Here is our target, a CpsD/CapB family tyrosine-protein kinase from Derxia: MSQAVIDLVLRLDALVPATRGRVTEFIAPSGGEGVSTVAWSFAEVAATLYGRRVLVLGITPEVLGDAPSRSRPLFEALRQGTPVDDLVSEVGHNLHAGALVPPGHSRRRTAADLSDPAVWRHMRSRFDEIVLDVPPASRSKLGLVCAPFADAVLVVLEAERTRAPVAEKLVANLRSLRANVVGTVLNRRRFYVPDALYRRL

And here is the starting binder, a nanobody: EVKLVESGGGLVQPGGSLRLSCAASGSISSFMIMGWYRQTPGKQRDLVADINSDGRIYYGDSVKGRFTISRDNTKNTVYLQMNSLKPEDTAVYYCYGFKLPPTLYWGQGTQVTVSS

Backbone model:
């Protein structure tokens, strides 16, 4: 686990320089490919090995504990002037968690908030790494809405299970939105360990 | 589903030592991160130390060199050895654990008092 994720961080740094406020999106076509494990493992290595201040954003209400963002979409609260520190939970050294969409909130309103460049600038000013752990493309457009704001998009596939046309369609959709798809992560079903990061030309 | 129970707190003189234990009701191997926070009256919680699943450790600046965190997966327990204790170490110490799907677990807290 750890060495493959360290290699992923190093290869991403070579492709997209690790500058303050780098936004990296992890997205899969169908679900079950292990996106959350890959994204959180990446974030944990960036935080603890490379000393970066990391925020992971996903749809995971359990992580927030007592944080106020459970009752409001994070981006809406940020637009209204709530400091990001009041909306996220520290889950380890340099590692923070926040929710993109709390349960019960309108997805249309969330999409509008996610399109606001000022909110992204604010978050980029507060964190060295912002990691997006988005829902599968088959279940939600949220990942496609976020993708143009990401400095890098990584497509997570399940080795020997994800069909090529499904993966190609997702990449084509992302690129039609001008997202910077920098490669794929082939995840092993049995061990759930990233094997490699590929650059696709 | 998993409960974290702290023990080992108490009253100690400056320069003394205490060992805190955090016993989990289930396997700790599934936790990505486990560690300790402390809270002094009237102050915000401080991250004291944590340890990830690969054994990588963080210590807060105020405890570095005096405290040692360790993990025993066979006993499902995380330890905090606190040496050279100072009055400013007086706090309630909380064990915590983080695992996927992303969930924080907290213990009930144990009081540590460093006083003459």

The site spans a helical stretch of the target carrying W40, E44 and T48, and a strand that runs through E90, V91 and G92 into a loop at H93. The nanobody meets it with all three CDR loops and some framework. Numbering is sequential along each chain, with no antibody scheme applied.

Every structure and outcome here comes from computation, and none from experiment. Each variant is compared with the current lead, initially the starting design.

## D50Q+F98D

We begin with two substitutions. In CDR2, D50 hydrogen-bonds to the backbone of target H93, and in CDR3, F98 rests against target W40 and V91. If the binder takes on D50Q+F98D, its predicted engagement is severely impaired. The model cannot place it reliably. A carboxylate probably suits that hydrophobic patch poorly, but we cannot separate the two changes.

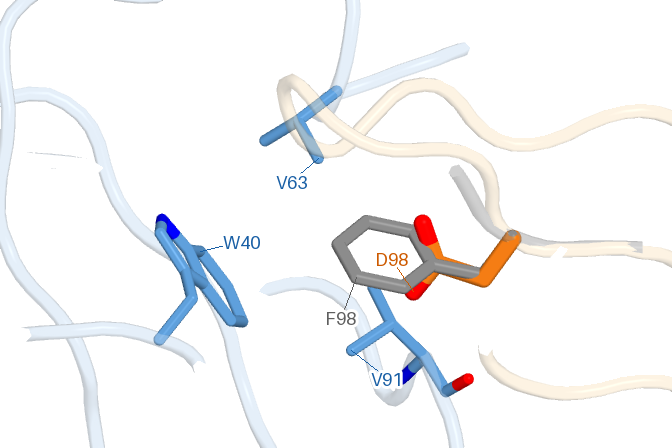
F98D (old side chain gray, new orange), with the variant laid onto the earlier pose beside target W40, V63 and V91 (blue). In every panel, a dashed line is a polar contact in that particular model; only those that persist from model to model count as bonds in the text.

## L100Y

L100, in CDR3, lies against target T37 and W40. Built from the current lead, the L100Y variant is predicted to be much the weaker binder. No dependable pose emerges. Tyrosine's larger, rigid ring may not fit where leucine does.

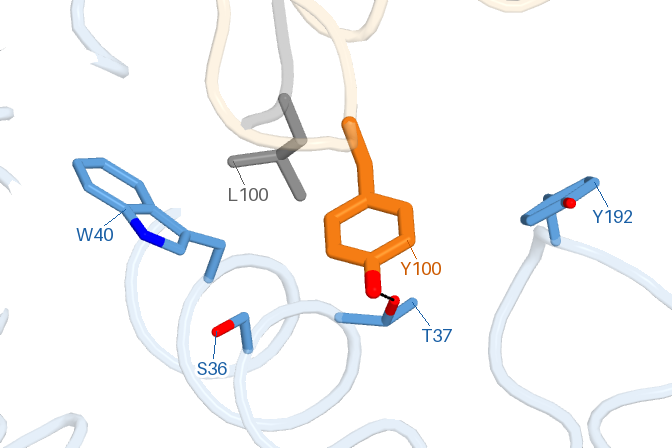
L100Y with target S36, T37, W40 and Y192.

## P102K

Further along CDR3, P102 also touches target W40. When P102K is introduced, the modelled complex is far weaker. The lysine only grazes target residues I59 through E62, and binder N52 stops packing against target E44. Proline restricts the backbone, so replacing it may loosen the loop as well as give up the tryptophan contact.

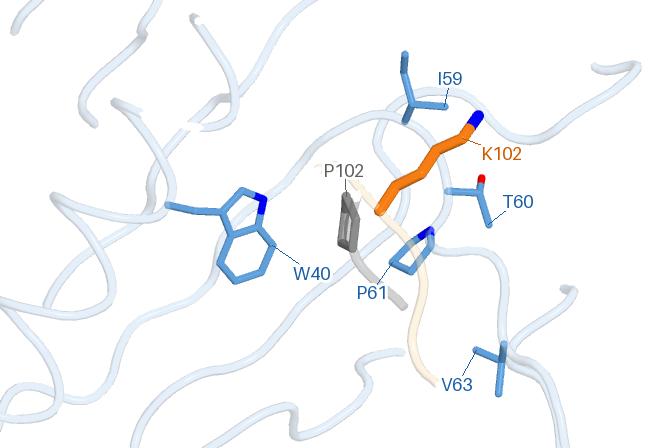
P102K with target W40, I59, T60, P61 and V63.

## F98M+L100R

Binder F98 and L100 share target W40, with F98 also reaching V91 and L100 reaching T37. F98M+L100R is expected to lower affinity sharply. The binding pose becomes uncertain. Losing an aromatic ring could be costly, as could putting a charge beside the tryptophan, and this pair cannot tell us which.

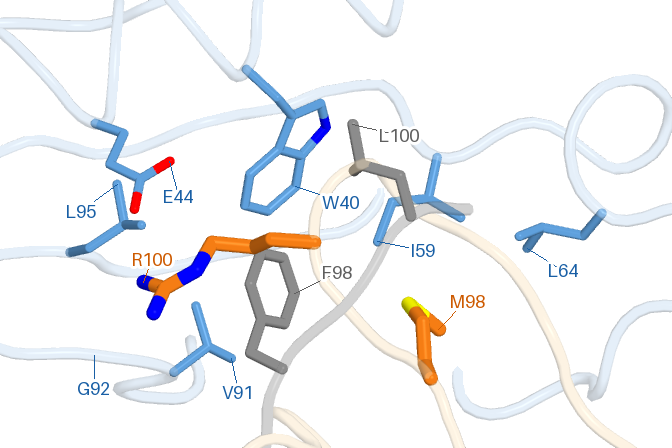
F98M+L100R with target W40, E44, L64 and V91.

## T103V

T103, in CDR3, sits against target E62. The T103V variant is predicted to bind more strongly, and it becomes the current lead. Valine keeps threonine's branched shape, with a methyl in place of the hydroxyl. Yet it only brushes target L64, so direct contacts hardly explain the gain.

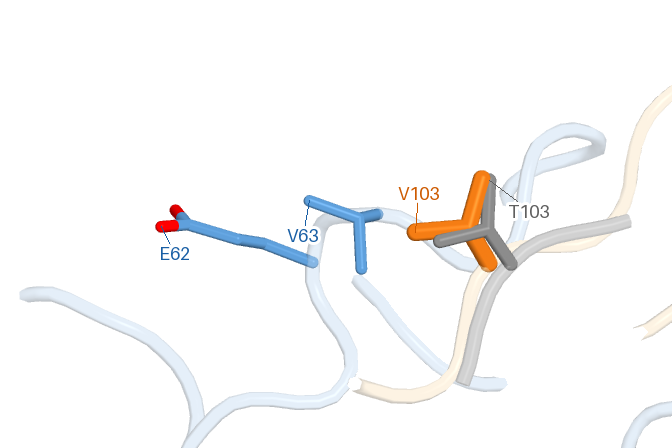
T103V with target E62 and V63.

## P102M

Now we return to binder P102, which in this lead touches target W40 only lightly. With P102M, the binder is predicted to bind much more weakly, and its placement is unresolved. Methionine is hydrophobic and still fares poorly, which suggests that proline contributes shape beyond a nonpolar surface.

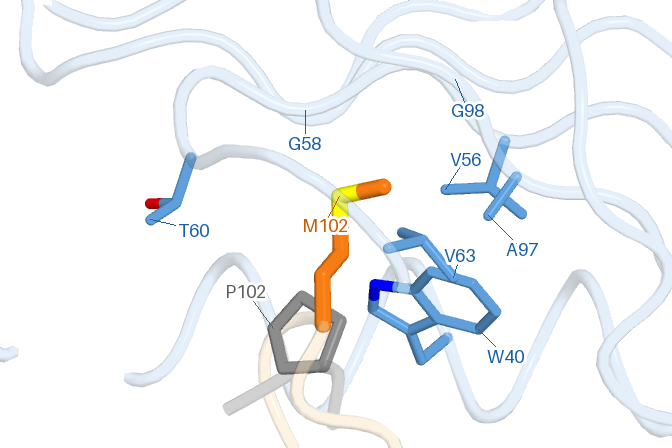
P102M with target W40, T60 and V63.

## I33A

Over in CDR1, I33 lies against target G92. If the binder takes on I33A, its engagement is expected to be greatly impaired. The model finds no convincing arrangement. Glycine has no side chain to offer, so the binder probably has to fill this space, and alanine is too short.

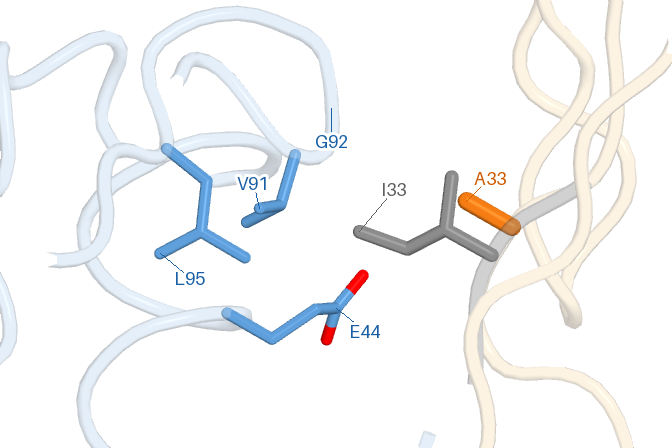
I33A with target E44, V91, G92 and L95.

## I33R+L104Q

Here binder I33, against target G92, changes together with CDR3's L104, against target V91. The I33R+L104Q variant is computed to be the stronger binder, and we carry both substitutions forward alongside V103.

R33 packs against target E44, G92 and L95, forms a salt bridge with E44, and hydrogen-bonds to the H93 backbone. Q104 keeps the V91 contact and adds a hydrogen bond to the backbone of target E90. Binder N52 loses its packing against E44. Both new side chains combine a nonpolar stem with a polar tip, which plausibly suits exposed backbone beside hydrophobic residues, but neither can claim the gain alone.

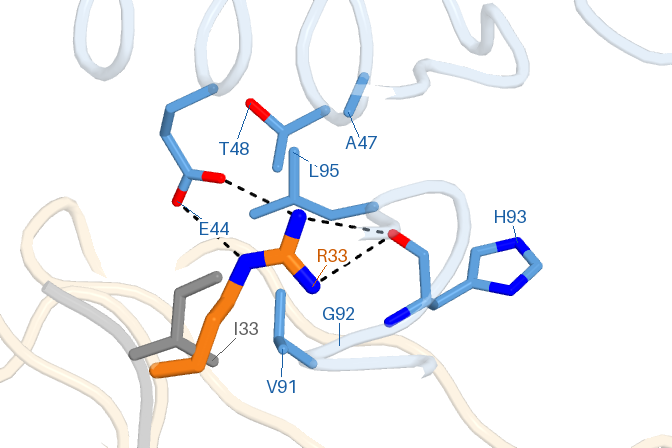
I33R with target E44, G92, H93 and L95.

## D50V

Next, binder D50 changes by itself, starting from its hydrogen bond to the backbone of target H93. When D50V is introduced, the predicted complex is far weaker, with no trustworthy pose. Valine's side chain cannot make that bond. Aspartate might also help position the binder's R33, which reaches the same target residue.

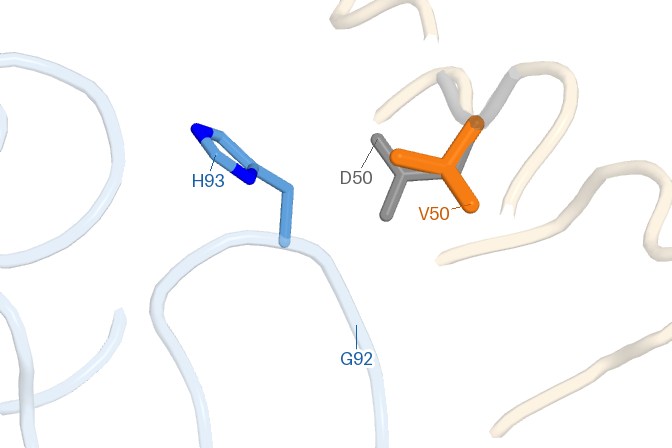
D50V, with the variant laid onto the earlier pose beside target G92 and H93.

## Y58N

Y58, in CDR2, leans on target H93. Y58N is expected to lower affinity. Asparagine still touches the histidine, but the framework's Y37 loses its hydrogen bond to target E90. A small amide probably covers the histidine less well than an aromatic ring does.

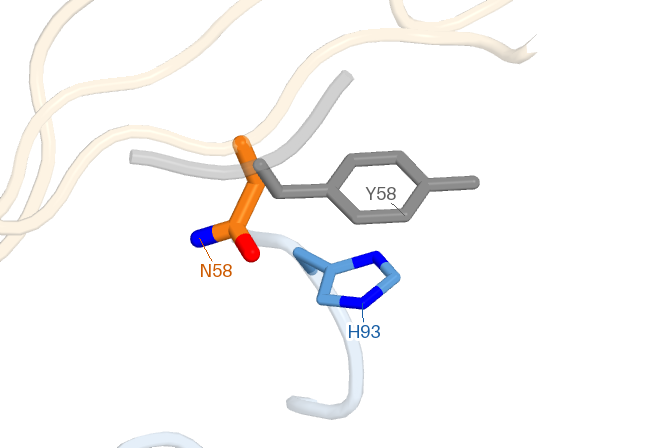
Y58N with target H93.

## Y58L

We stay with binder Y58 and its contact with target H93. The Y58L variant is predicted to show much weaker binding than the current lead. This time the model settles on no clear pose. Hydrophobic bulk seems insufficient, and a flat group may matter, since tyrosine and asparagine both have one.

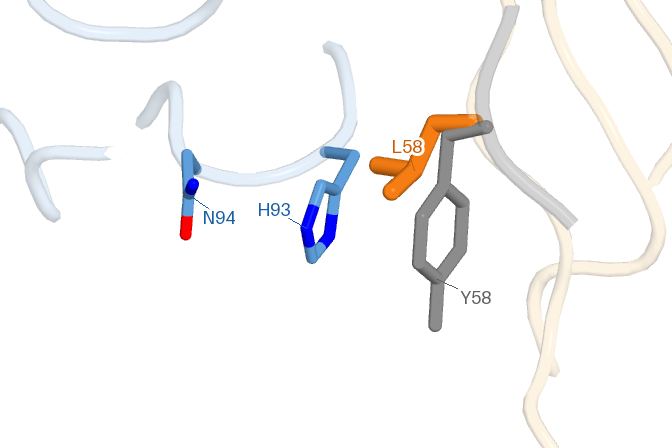
Y58L, with the variant laid onto the earlier pose beside target H93 and N94.

## M32Y

M32, in CDR1, nestles against target W40 and E44. Evaluating M32Y gives a binder predicted to bind far more weakly. Its position on the target is uncertain. Slender, flexible methionine can probably adapt to this helix surface in a way that tyrosine cannot.

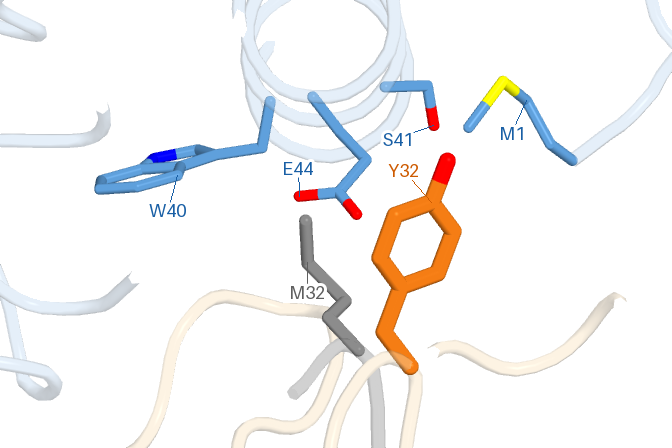
M32Y with target W40, S41 and E44.

## Q104F

Binder Q104 touches target V91 and hydrogen-bonds to the E90 backbone. If the binder takes on Q104F, its modelled engagement is impaired.

Phenylalanine reaches target W40, V63 and V91 but gives up that bond, and the interface shifts. Binder M32 loses W40, F98 loses V91, and L100 gains T37. Binder Y37 trades its earlier E90 bond for bonds to the backbone of target E90 and G92. The ring may win its own contacts at the expense of its neighbours.

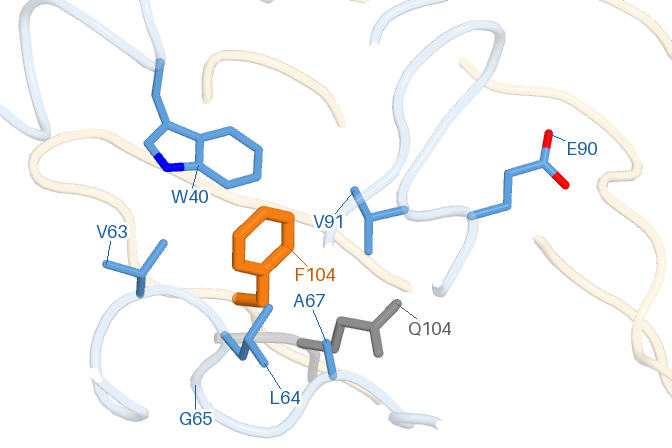
Q104F with target W40, V63, E90 and V91.

## P102Q

In the current lead, binder P102 packs against target W40, T60 and V63, and shares a backbone hydrogen bond with V63. Built on that lead, the P102Q variant is predicted to be much the weaker binder. Glutamine touches and hydrogen-bonds to W40, but the other contacts disappear, as does the bond from binder Y37 to target E90. Again, loop geometry is the likely explanation.

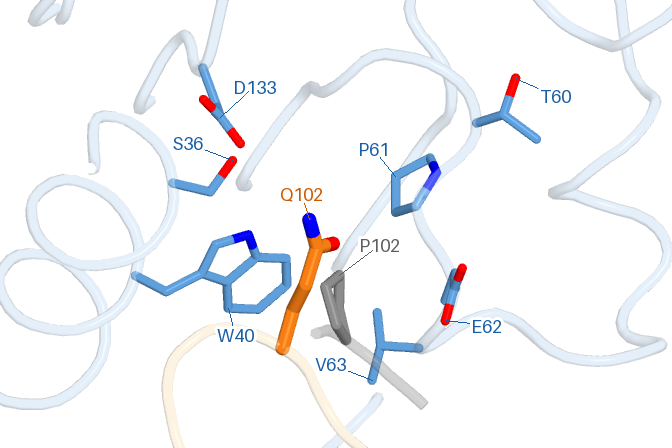
P102Q with target W40, T60 and V63.

## M32R+Y58I

This pair changes binder M32, against target W40 and E44, and Y58, against target H93. When M32R+Y58I is introduced, the modelled complex is far weaker and has no reliable pose. Having E44 nearby does not guarantee that an added arginine helps, although losing the ring at 58 could account for the result by itself.

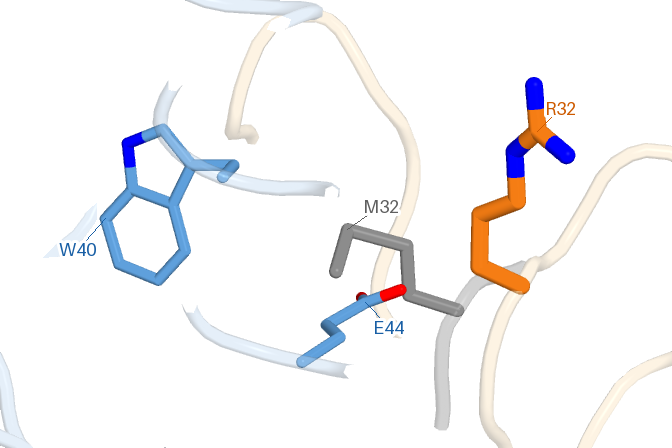
M32R with target W40 and E44.

## R33N

Binder R33 spans target E44, G92, H93 and L95. R33N is expected to lower affinity greatly. Asparagine replaces all those contacts, including the salt bridge, with a hydrogen bond to the backbone of target V91. Elsewhere, binder R45 meets target A67, N52 packs against E44 again, and R56 hydrogen-bonds to T48, evidently without compensating. Arginine's reach and charge probably both help here.

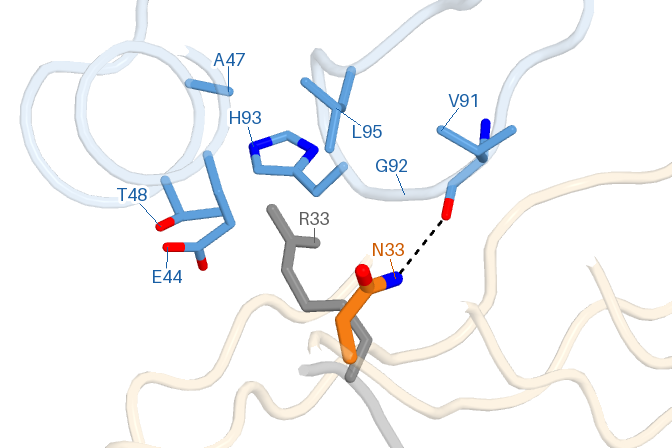
R33N with target E44, V91, G92, H93 and L95.

## R56I

R56, in CDR2, now only skims target T48 and L49. The R56I variant is expected to bind more strongly, and it becomes the current lead. Isoleucine settles against T48. A compact hydrophobic side chain probably suits this uncharged spot better than a long, charged one making little contact.

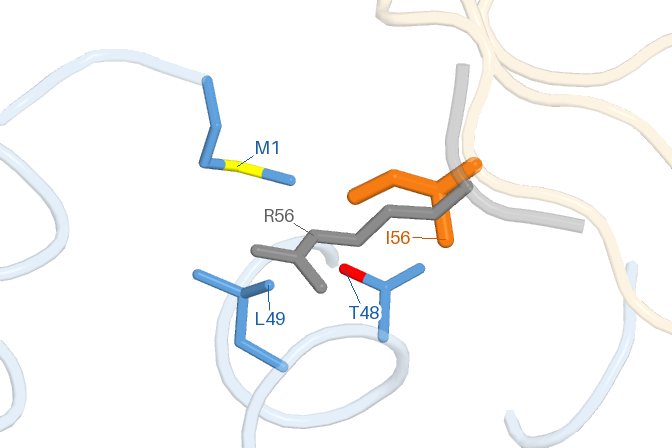
R56I with target M1, T48 and L49.

## What the predictions favor

The best design overall carries I33R+R56I+T103V+L104Q. It is predicted to bind far better than the start, with a confidently modelled interface.

Its sequence is: EVKLVESGGGLVQPGGSLRLSCAASGSISSFMRMGWYRQTPGKQRDLVADINSDGIIYYGDSVKGRFTISRDNTKNTVYLQMNSLKPEDTAVYYCYGFKLPPVQYWGQGTQVTVSS

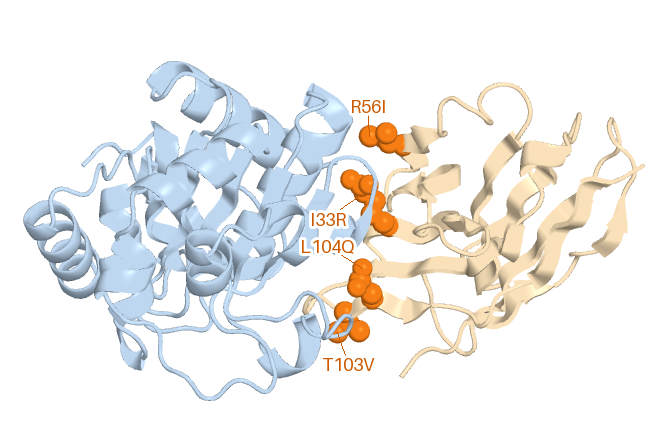
The whole final complex, with the target pale blue, the binder pale orange and the side chains that differ from the start as orange spheres.

So what does this target want? Around its W40, the predictions favor a closely fitted nonpolar cluster of binder M32, F98, L100 and P102. Keep the proline, which outperforms charged, polar and hydrophobic replacements. Avoid tyrosine at 32 or 100, and be wary of charges in this cluster, though at 32, 98 and 100 these appear only in paired substitutions.

From target E90 to H93, the predictions favor polar groups that can reach the backbone: binder D50, Q104 and R33, with the arginine also pairing with target E44. Binder Y37 and N52 add hydrogen bonds to E90 and E44, and Y58 covers H93 with its ring. Avoid short side chains at 33, valine at 50, phenylalanine at 104, and trading away the aromatic at 58.

At the edges, the models prefer compact hydrophobic residues, with binder I56 against target T48 and V103 finally resting against target V63. Throughout, they favor side chains that fit their own spot while leaving their neighbours' contacts in place.